# A nanobody against a DUF1488 family protein

A phenylalanine stood out at this site, on a helical face that also carried a leucine, a glutamate and a lysine, next to a loop bearing an aspartate. The target was a DUF1488 family protein from Paraburkholderia, possibly just one domain of it. Every structure and binding effect described here was computed rather than measured.

Target sequence: MQSEIESDVAITADRQAVNFTVKVRGRPVYCSVTRQALEEWFWLPKQASDEKLLKAFFDGVNRISAVATRKSLRTGTGESRLVLEKRDFEIGI

Starting nanobody: QVQLVESGGGLVQAGGSLRLSCAASGSTFGTQVMGWYRQAPGKQRELVAAISGGGLTYYADSVKGRFTLSRDNAKNTVYLQMNSLKPEDTAVYYCNVLLGGDYWGQGTQVTVSS

The predicted pose of the binder on its target:
């Protein structure tokens, strides 16, 4: 099974997000998912090490990719990185 | 139970290359997130690279662009290609599952001379 995430995963310098890239309609979309989203929805402990941050991200990668794709299609293309916040993983609007 | 055997370390001049191997036994290798760690004398063990079951990679900033991690699920093996080696890369290198707990092998020594 191939993930839609296409490039190397990176922890941001401030350690508050994980950067990644998804392919949407054949084009790269540069994304990040916040530490707070991982804490709320992917069981990341507060003040977790980089290793735990990566494990939470990798364990949730299919859902994170799907949410990134959905948000990308809803908000359209832009020049800035698409940021997935904890509210983006809620059921609803 | 997974057993991990590291190999491929050695002495190399700065600017040189080495390829480390991590052979795993066990049926769950293809789904595990595998990491390469290193520990220099007097320092804490640090994660240098990780690869998911699907081939997604992470590299620490200190090795990015110089190290390449790959996996061969048919052989239950991960490889760390280390290029442009520097004396600060000198360490014992270990492979493990990400957050594998207290289970660590003997590691493989990498020594980079100036």
């Amino acid at each position: 099974m191939q993930s839609e995430i296409e490039s190397d995963v990176a922890i941001t310098a401030d350690r508050q997000a994980v950067n990644f890239t998804v392919k949407v309609r054949g084009r790269p979309v540069y994304c990040s998912v916040t530490r707070q989203a991982l804490e709320e929805w992917f069981w990341l402990p507060k003040q977790a090490s980089d290793e735990k941050l990566l494990k939470a991200f990798f364990d949730g990668v299919n859902r994170i990719s799907a949410v990134a794709t959905r948000k990308s299609l809803r908000t359209g293309t832009g020049e800035s990185r698409l940021v997935l916040e904890k509210r983006d993983f809620e059921i609803g609007i | 139970q997974v057993q991990l055997v590291e190999s491929g370390g050695g002495l190399v001049q700065a600017g040189g290359s080495l390829r480390l191997s991590c052979a795993a036994s066990g049926s769950t290798f293809g789904t595990q997130v595998m990491g390469w760690y290193r520990q220099a004398p007097g320092k804490q063990r640090e994660l240098v690279a990780a690869i998911s079951g699907g081939g997604l990679t992470y590299y620490a900033d200190s090795v990015k662009g110089r190290f390449t991690l790959s996996r061969d699920n048919a052989k239950n093996t991960v490889y760390l290609q280390m290029n442009s080696l520097k004396p600060e890369d000198t360490a014992v290198y270990y492979c493990n599952v990400l957050l594998g707990g207290d289970y660590w092998g003997q590691g493989t020594q990498v020594t980079v001379s100036s």

Numbering ran sequentially along each chain, without an antibody scheme. That phenylalanine was target Phe58, and binder Val33, Ser52 and Leu56 initially gathered around it. CDR2 also followed the loop at target Asp8 and Val9, while CDR3 and framework Tyr37 met the helix near target Glu51.

## Where the CDRs met the helix and loop

Round 1 made L56N/Y59W, which was predicted to bind much more weakly than the start. No reliable complex emerged. Binder Leu56 had rested against target Ile5 and Phe58, and Tyr59 against Asp8. Asparagine may have been too polar for that greasy patch, or tryptophan too bulky.

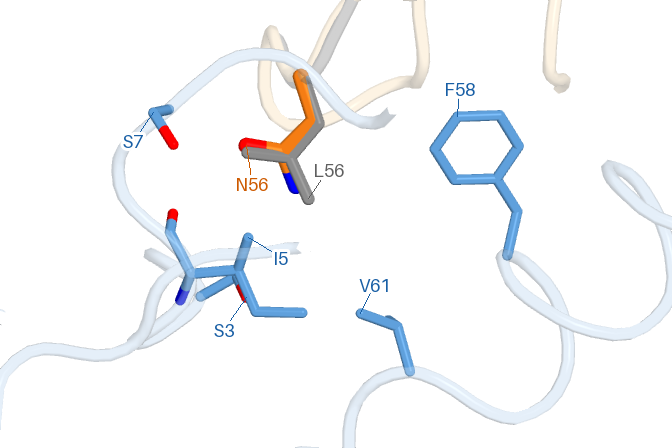
L56N overlaid on the earlier pose near target Ile5 and Phe58, with the old side chain gray, the new one orange and target residues blue. Dashes in these pictures mark polar contacts in a single prediction; only those that persist from model to model count as bonds in the text.

Round 2, L98Y/L99I, also gave far weaker predicted binding. Both binder leucines had lain against target Glu51 and Lys55, and Leu99's backbone had hydrogen-bonded to Glu51. With no dependable model of the variant, the cause remained open.

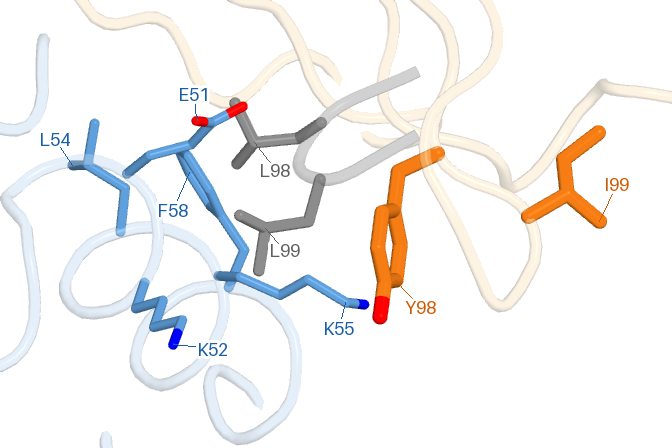
L98Y/L99I overlaid on the earlier pose beside target Glu51, Leu54 and Lys55.

In round 3, Y58F/L98D was predicted to bind more tightly and became the current lead. The nanobody shifted. Without its hydroxyl, the binder's ring at 58 traded target Ile11 for Val9 and Phe58, keeping Leu54. Binder Asp98 gave up leucine's packing for a backbone hydrogen bond to target Lys55, whose charge may also have suited it. Neither edit could take sole credit.

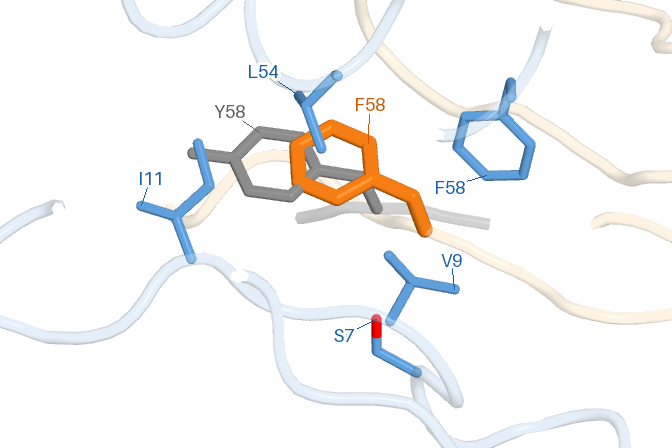
Y58F among target Val9, Ile11, Leu54 and Phe58.

With V33M/D98Q, round 4 was predicted to bind far more weakly than that lead. Its placement was uncertain. Methionine might have crowded target Phe58, where binder Val33 had sat, and glutamine removed the negative charge near target Lys55.

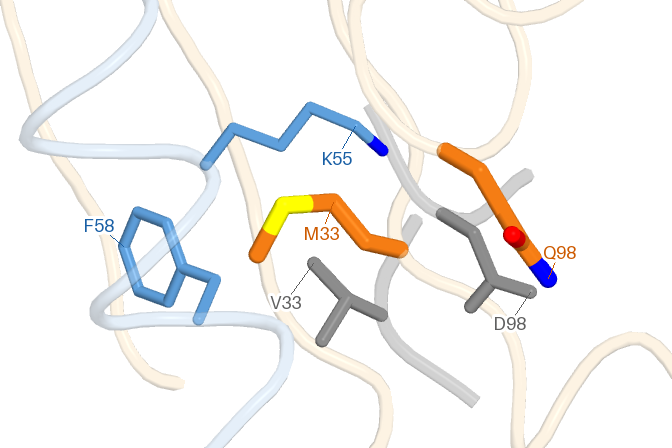
V33M/D98Q near target Lys55 and Phe58.

## CDR2 and its neighbors around the target's Phe58

Round 5 brought G55S/L56P and much weaker predicted binding, with no trustworthy pose. Binder Gly55 had only grazed target Asp8, while Leu56 leaned on it. Replacing flexible glycine and adding rigid proline could have distorted the CDR2 turn.

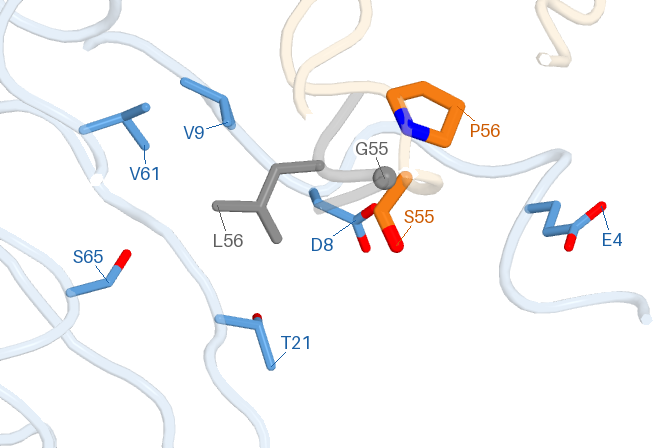
G55S/L56P overlaid on the earlier pose near target Asp8 and Val9.

L56V/D98H, in round 6, was likewise expected to bind far more weakly. The pose moved, taking binder Val56 from target Asp8 to Ile5 and Phe58. Binder His98 merely brushed target Lys55, losing the hydrogen bond, and backbone bonds to target Ser7 and Asp8 disappeared too.

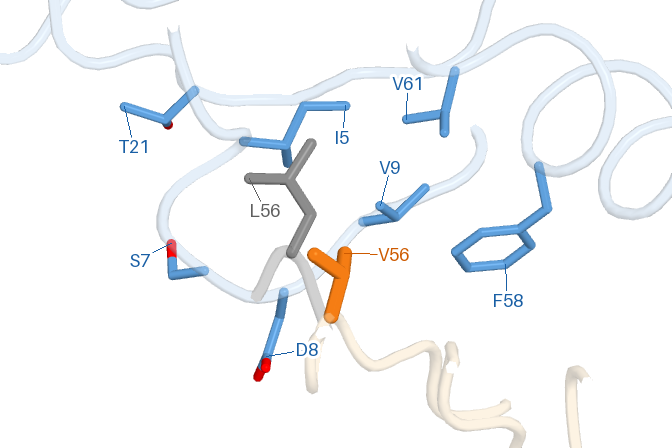
L56V near target Ile5, Asp8 and Phe58.

Round 7 tried F58Y/D98I, and the complex was predicted to be much weaker. It could not be modelled convincingly. The edits returned a hydroxyl to the ring beside target Val9, Leu54 and Phe58, and put a hydrocarbon where binder Asp98 had bonded to target Lys55.

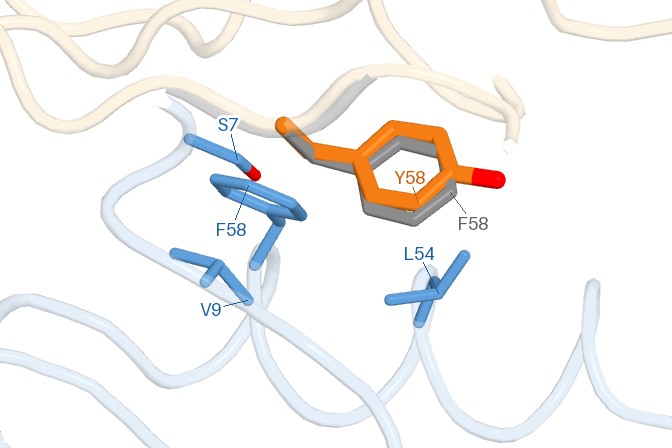
F58Y overlaid on the earlier pose near target Val9, Leu54 and Phe58.

For L56S/T57K in round 8, predicted binding weakened sharply. In a shifted pose, binder Ser56 touched target Ile5 instead of Asp8. Binder Lys57 kept the backbone pairing with target Val9 but lost threonine's hydrogen bonds to Asp8. An opposite charge apparently did not replace a short, well-placed hydroxyl.

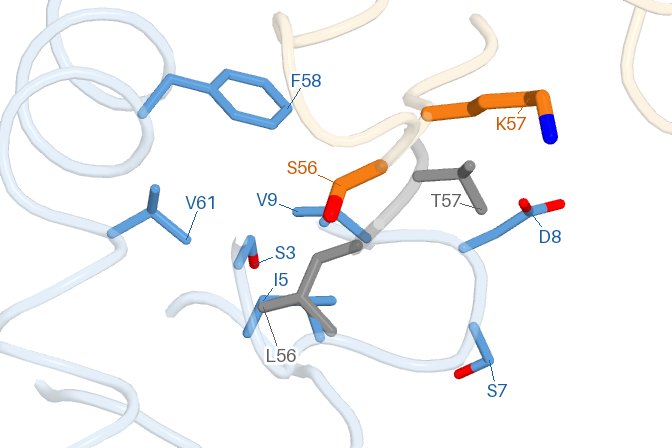
L56S/T57K beside target Ile5, Asp8 and Val9.

The round 9 pair, S52N/L99W, was predicted to bind more tightly and was carried forward. Binder Asn52 met target Phe58, as serine had. Trp99 lost leucine's backbone bond to target Lys55 but spread across Leu54, Lys55 and Phe58, a surface plausibly suited to a broad ring. As the pose adjusted, binder Leu56 returned to target Phe58 and Val33 left it. The edits' contributions were not separated.

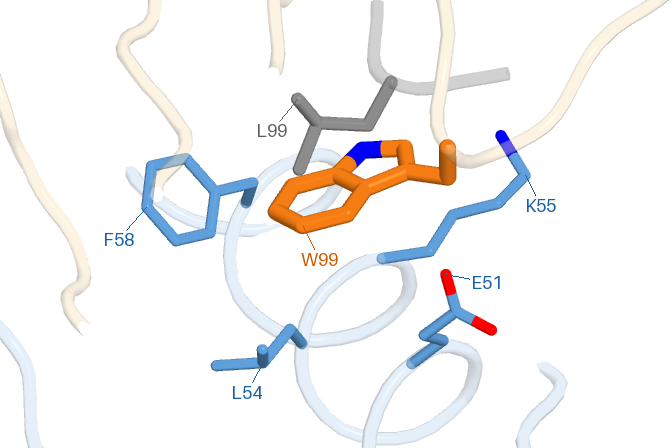
L99W against target Glu51, Leu54, Lys55 and Phe58.

## The Asp8 loop and the hydrophobic patch beside it

Round 10 changed only Y59H, giving tighter predicted binding and a new lead. Tyrosine had simply rested against target Asp8, whereas histidine hydrogen-bonded to it. Binder Phe58 also gained a backbone bond to Asp8. The smaller polar ring seemed a better partner for the carboxylate.

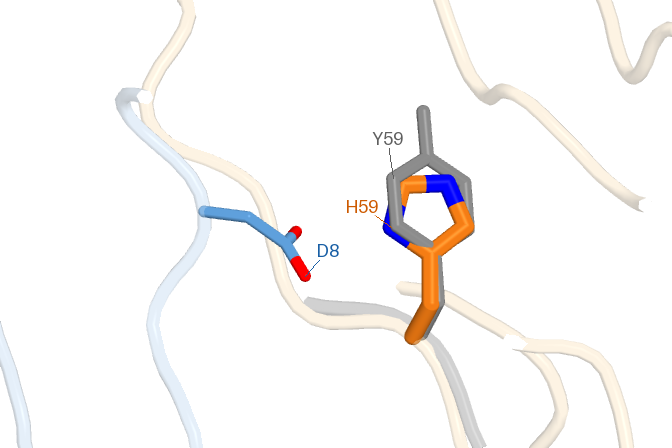
Y59H beside target Asp8.

F58Y alone, in round 11, was predicted to bind about as tightly as the current lead, which stayed. The tyrosine kept target Ile11, Leu54 and Phe58 and added Val9, but the backbone bond to Asp8 went. Either ring seemed acceptable, hinting that position 98 had mattered more in rounds 3 and 7.

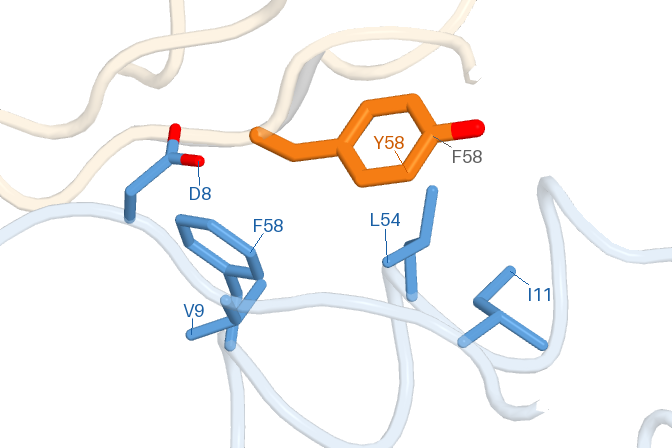
F58Y among target Asp8, Val9, Ile11, Leu54 and Phe58.

Round 12 combined T57K/W99I, which was predicted to bind more weakly. Binder Ile99 reached the same helix residues as tryptophan, though with less surface to offer. Lys57 again lost the hydrogen bond to target Asp8, and binder Phe58's backbone bond to it vanished as well.

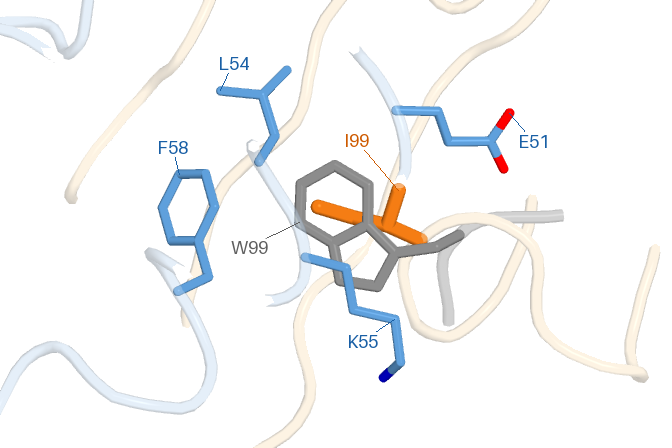
W99I against target Glu51, Leu54, Lys55 and Phe58.

In round 13, T57K/W99S was expected to bind much more weakly, and no credible complex formed. Since the preceding round shared Lys57, the steeper decline pointed to serine, probably too small and polar to cover target Leu54 and Phe58.

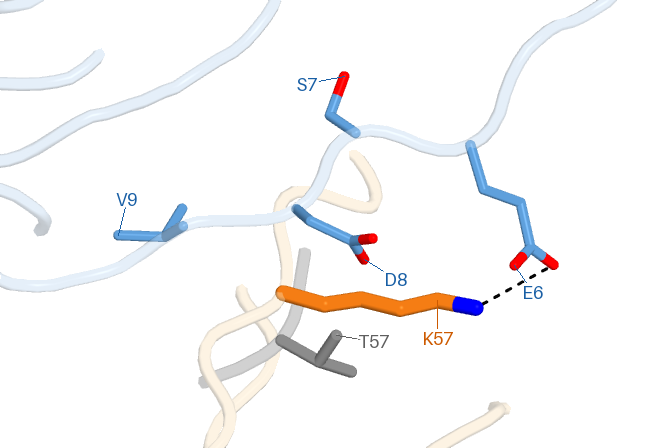
T57K near target Ser7, Asp8 and Val9.

Far weaker binding was predicted for round 14's N52H/H59F. Binder His52 still touched target Phe58, but Phe59, whose ring could not donate a hydrogen bond, moved from target Asp8 to Ser7. Binder Tyr37 also lost its hold on target Glu51, so the disturbance extended into the framework.

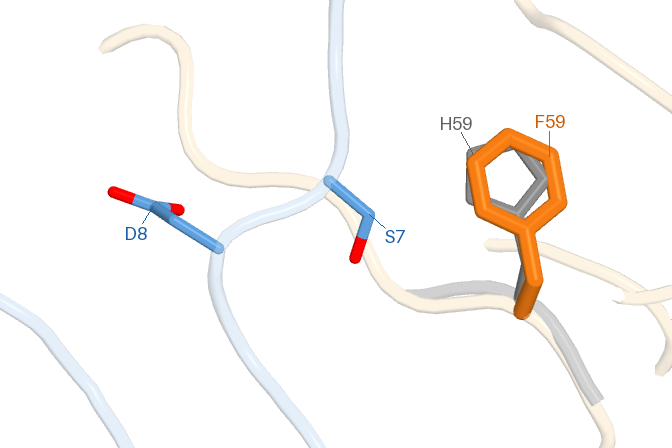
H59F near target Ser7 and Asp8.

## The binder's contacts along the helical face

Round 15 made L56S alone, and it was predicted to bind far more weakly. Binder Leu56 had bridged target Ser7, Val9 and Phe58, while serine reached only Ile5. Leucine's nonpolar bulk likely joined loop to helix, consistent with the declines accompanying asparagine, proline and valine here.

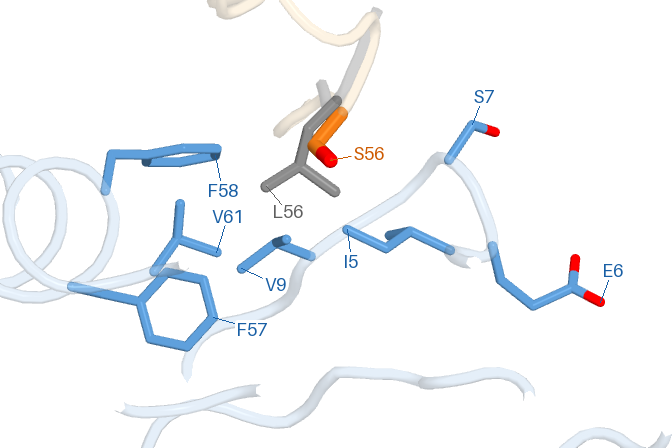
L56S near target Ile5, Ser7, Val9 and Phe58.

F58N/W99E followed in round 16, with much weaker predicted binding and no reliable placement. Both binder rings had covered target Leu54 and Phe58. Polar replacements presumably left that patch poorly covered, and glutamate might have been repelled by target Glu51.

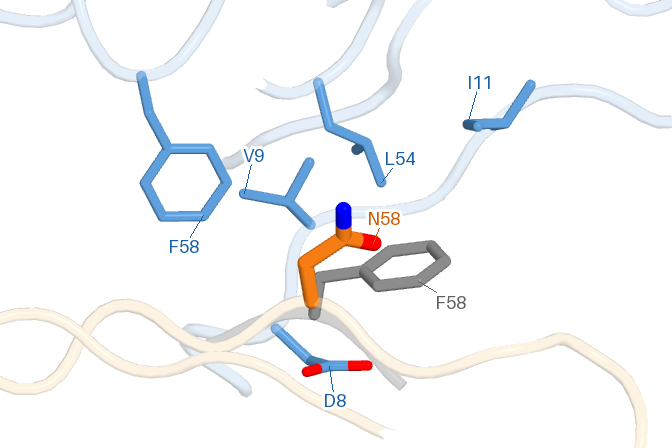
F58N overlaid on the earlier pose near target Ile11, Leu54 and Phe58.

Round 17's F58Y/G100P was predicted to bind much more weakly too. Binder Tyr58 touched target Val9 and Leu54 but lost Asp8, Ile11 and Phe58. Binder Gly100 had skimmed target Glu51, whereas proline pressed against Lys55. Because F58Y alone had been neutral, proline was the likelier cause, perhaps by constraining CDR3.

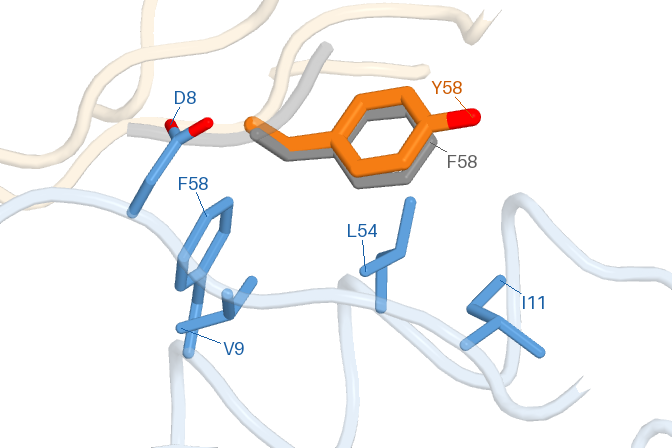
F58Y near target Val9, Ile11, Leu54 and Phe58.

## The whole interface

The best design was the round 10 lead, carrying S52N/Y58F/Y59H/L98D/L99W. It was predicted to bind far more tightly than the start, with a confidently modelled interface.

Final nanobody: QVQLVESGGGLVQAGGSLRLSCAASGSTFGTQVMGWYRQAPGKQRELVAAINGGGLTFHADSVKGRFTLSRDNAKNTVYLQMNSLKPEDTAVYYCNVDWGGDYWGQGTQVTVSS

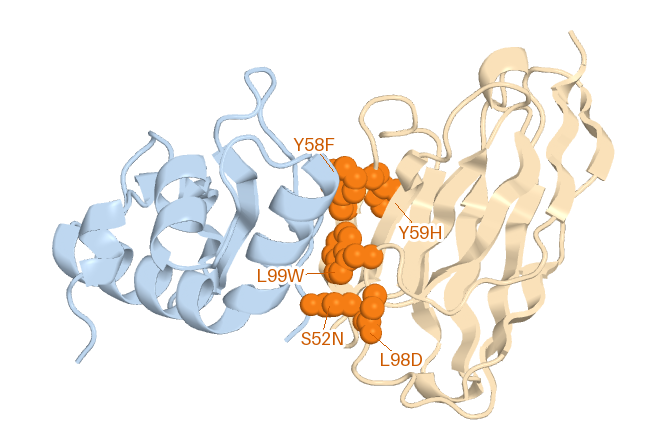
The final complex, with the target pale blue, the binder pale orange and side chains that differ from the start as orange spheres.

The predictions favored nonpolar cover for target Leu54 and Phe58 and their loop neighbors: leucine at binder position 56, phenylalanine or tyrosine at 58, and tryptophan at 99. Around that patch they favored hydrogen bonding, with binder Thr57 and His59 holding target Asp8, Thr57 pairing backbones with Val9, and Tyr37 meeting Glu51. Binder Asn52 and Asp98 belonged to improved designs but were never tested alone, and Asp98 was not among the final contacts.

The clearest thing to avoid was serine at binder position 56. Paired edits also argued against small or polar residues at 58 and 99, lysine at 57, rings unable to bond to the aspartate at 59, and proline at 56 or 100.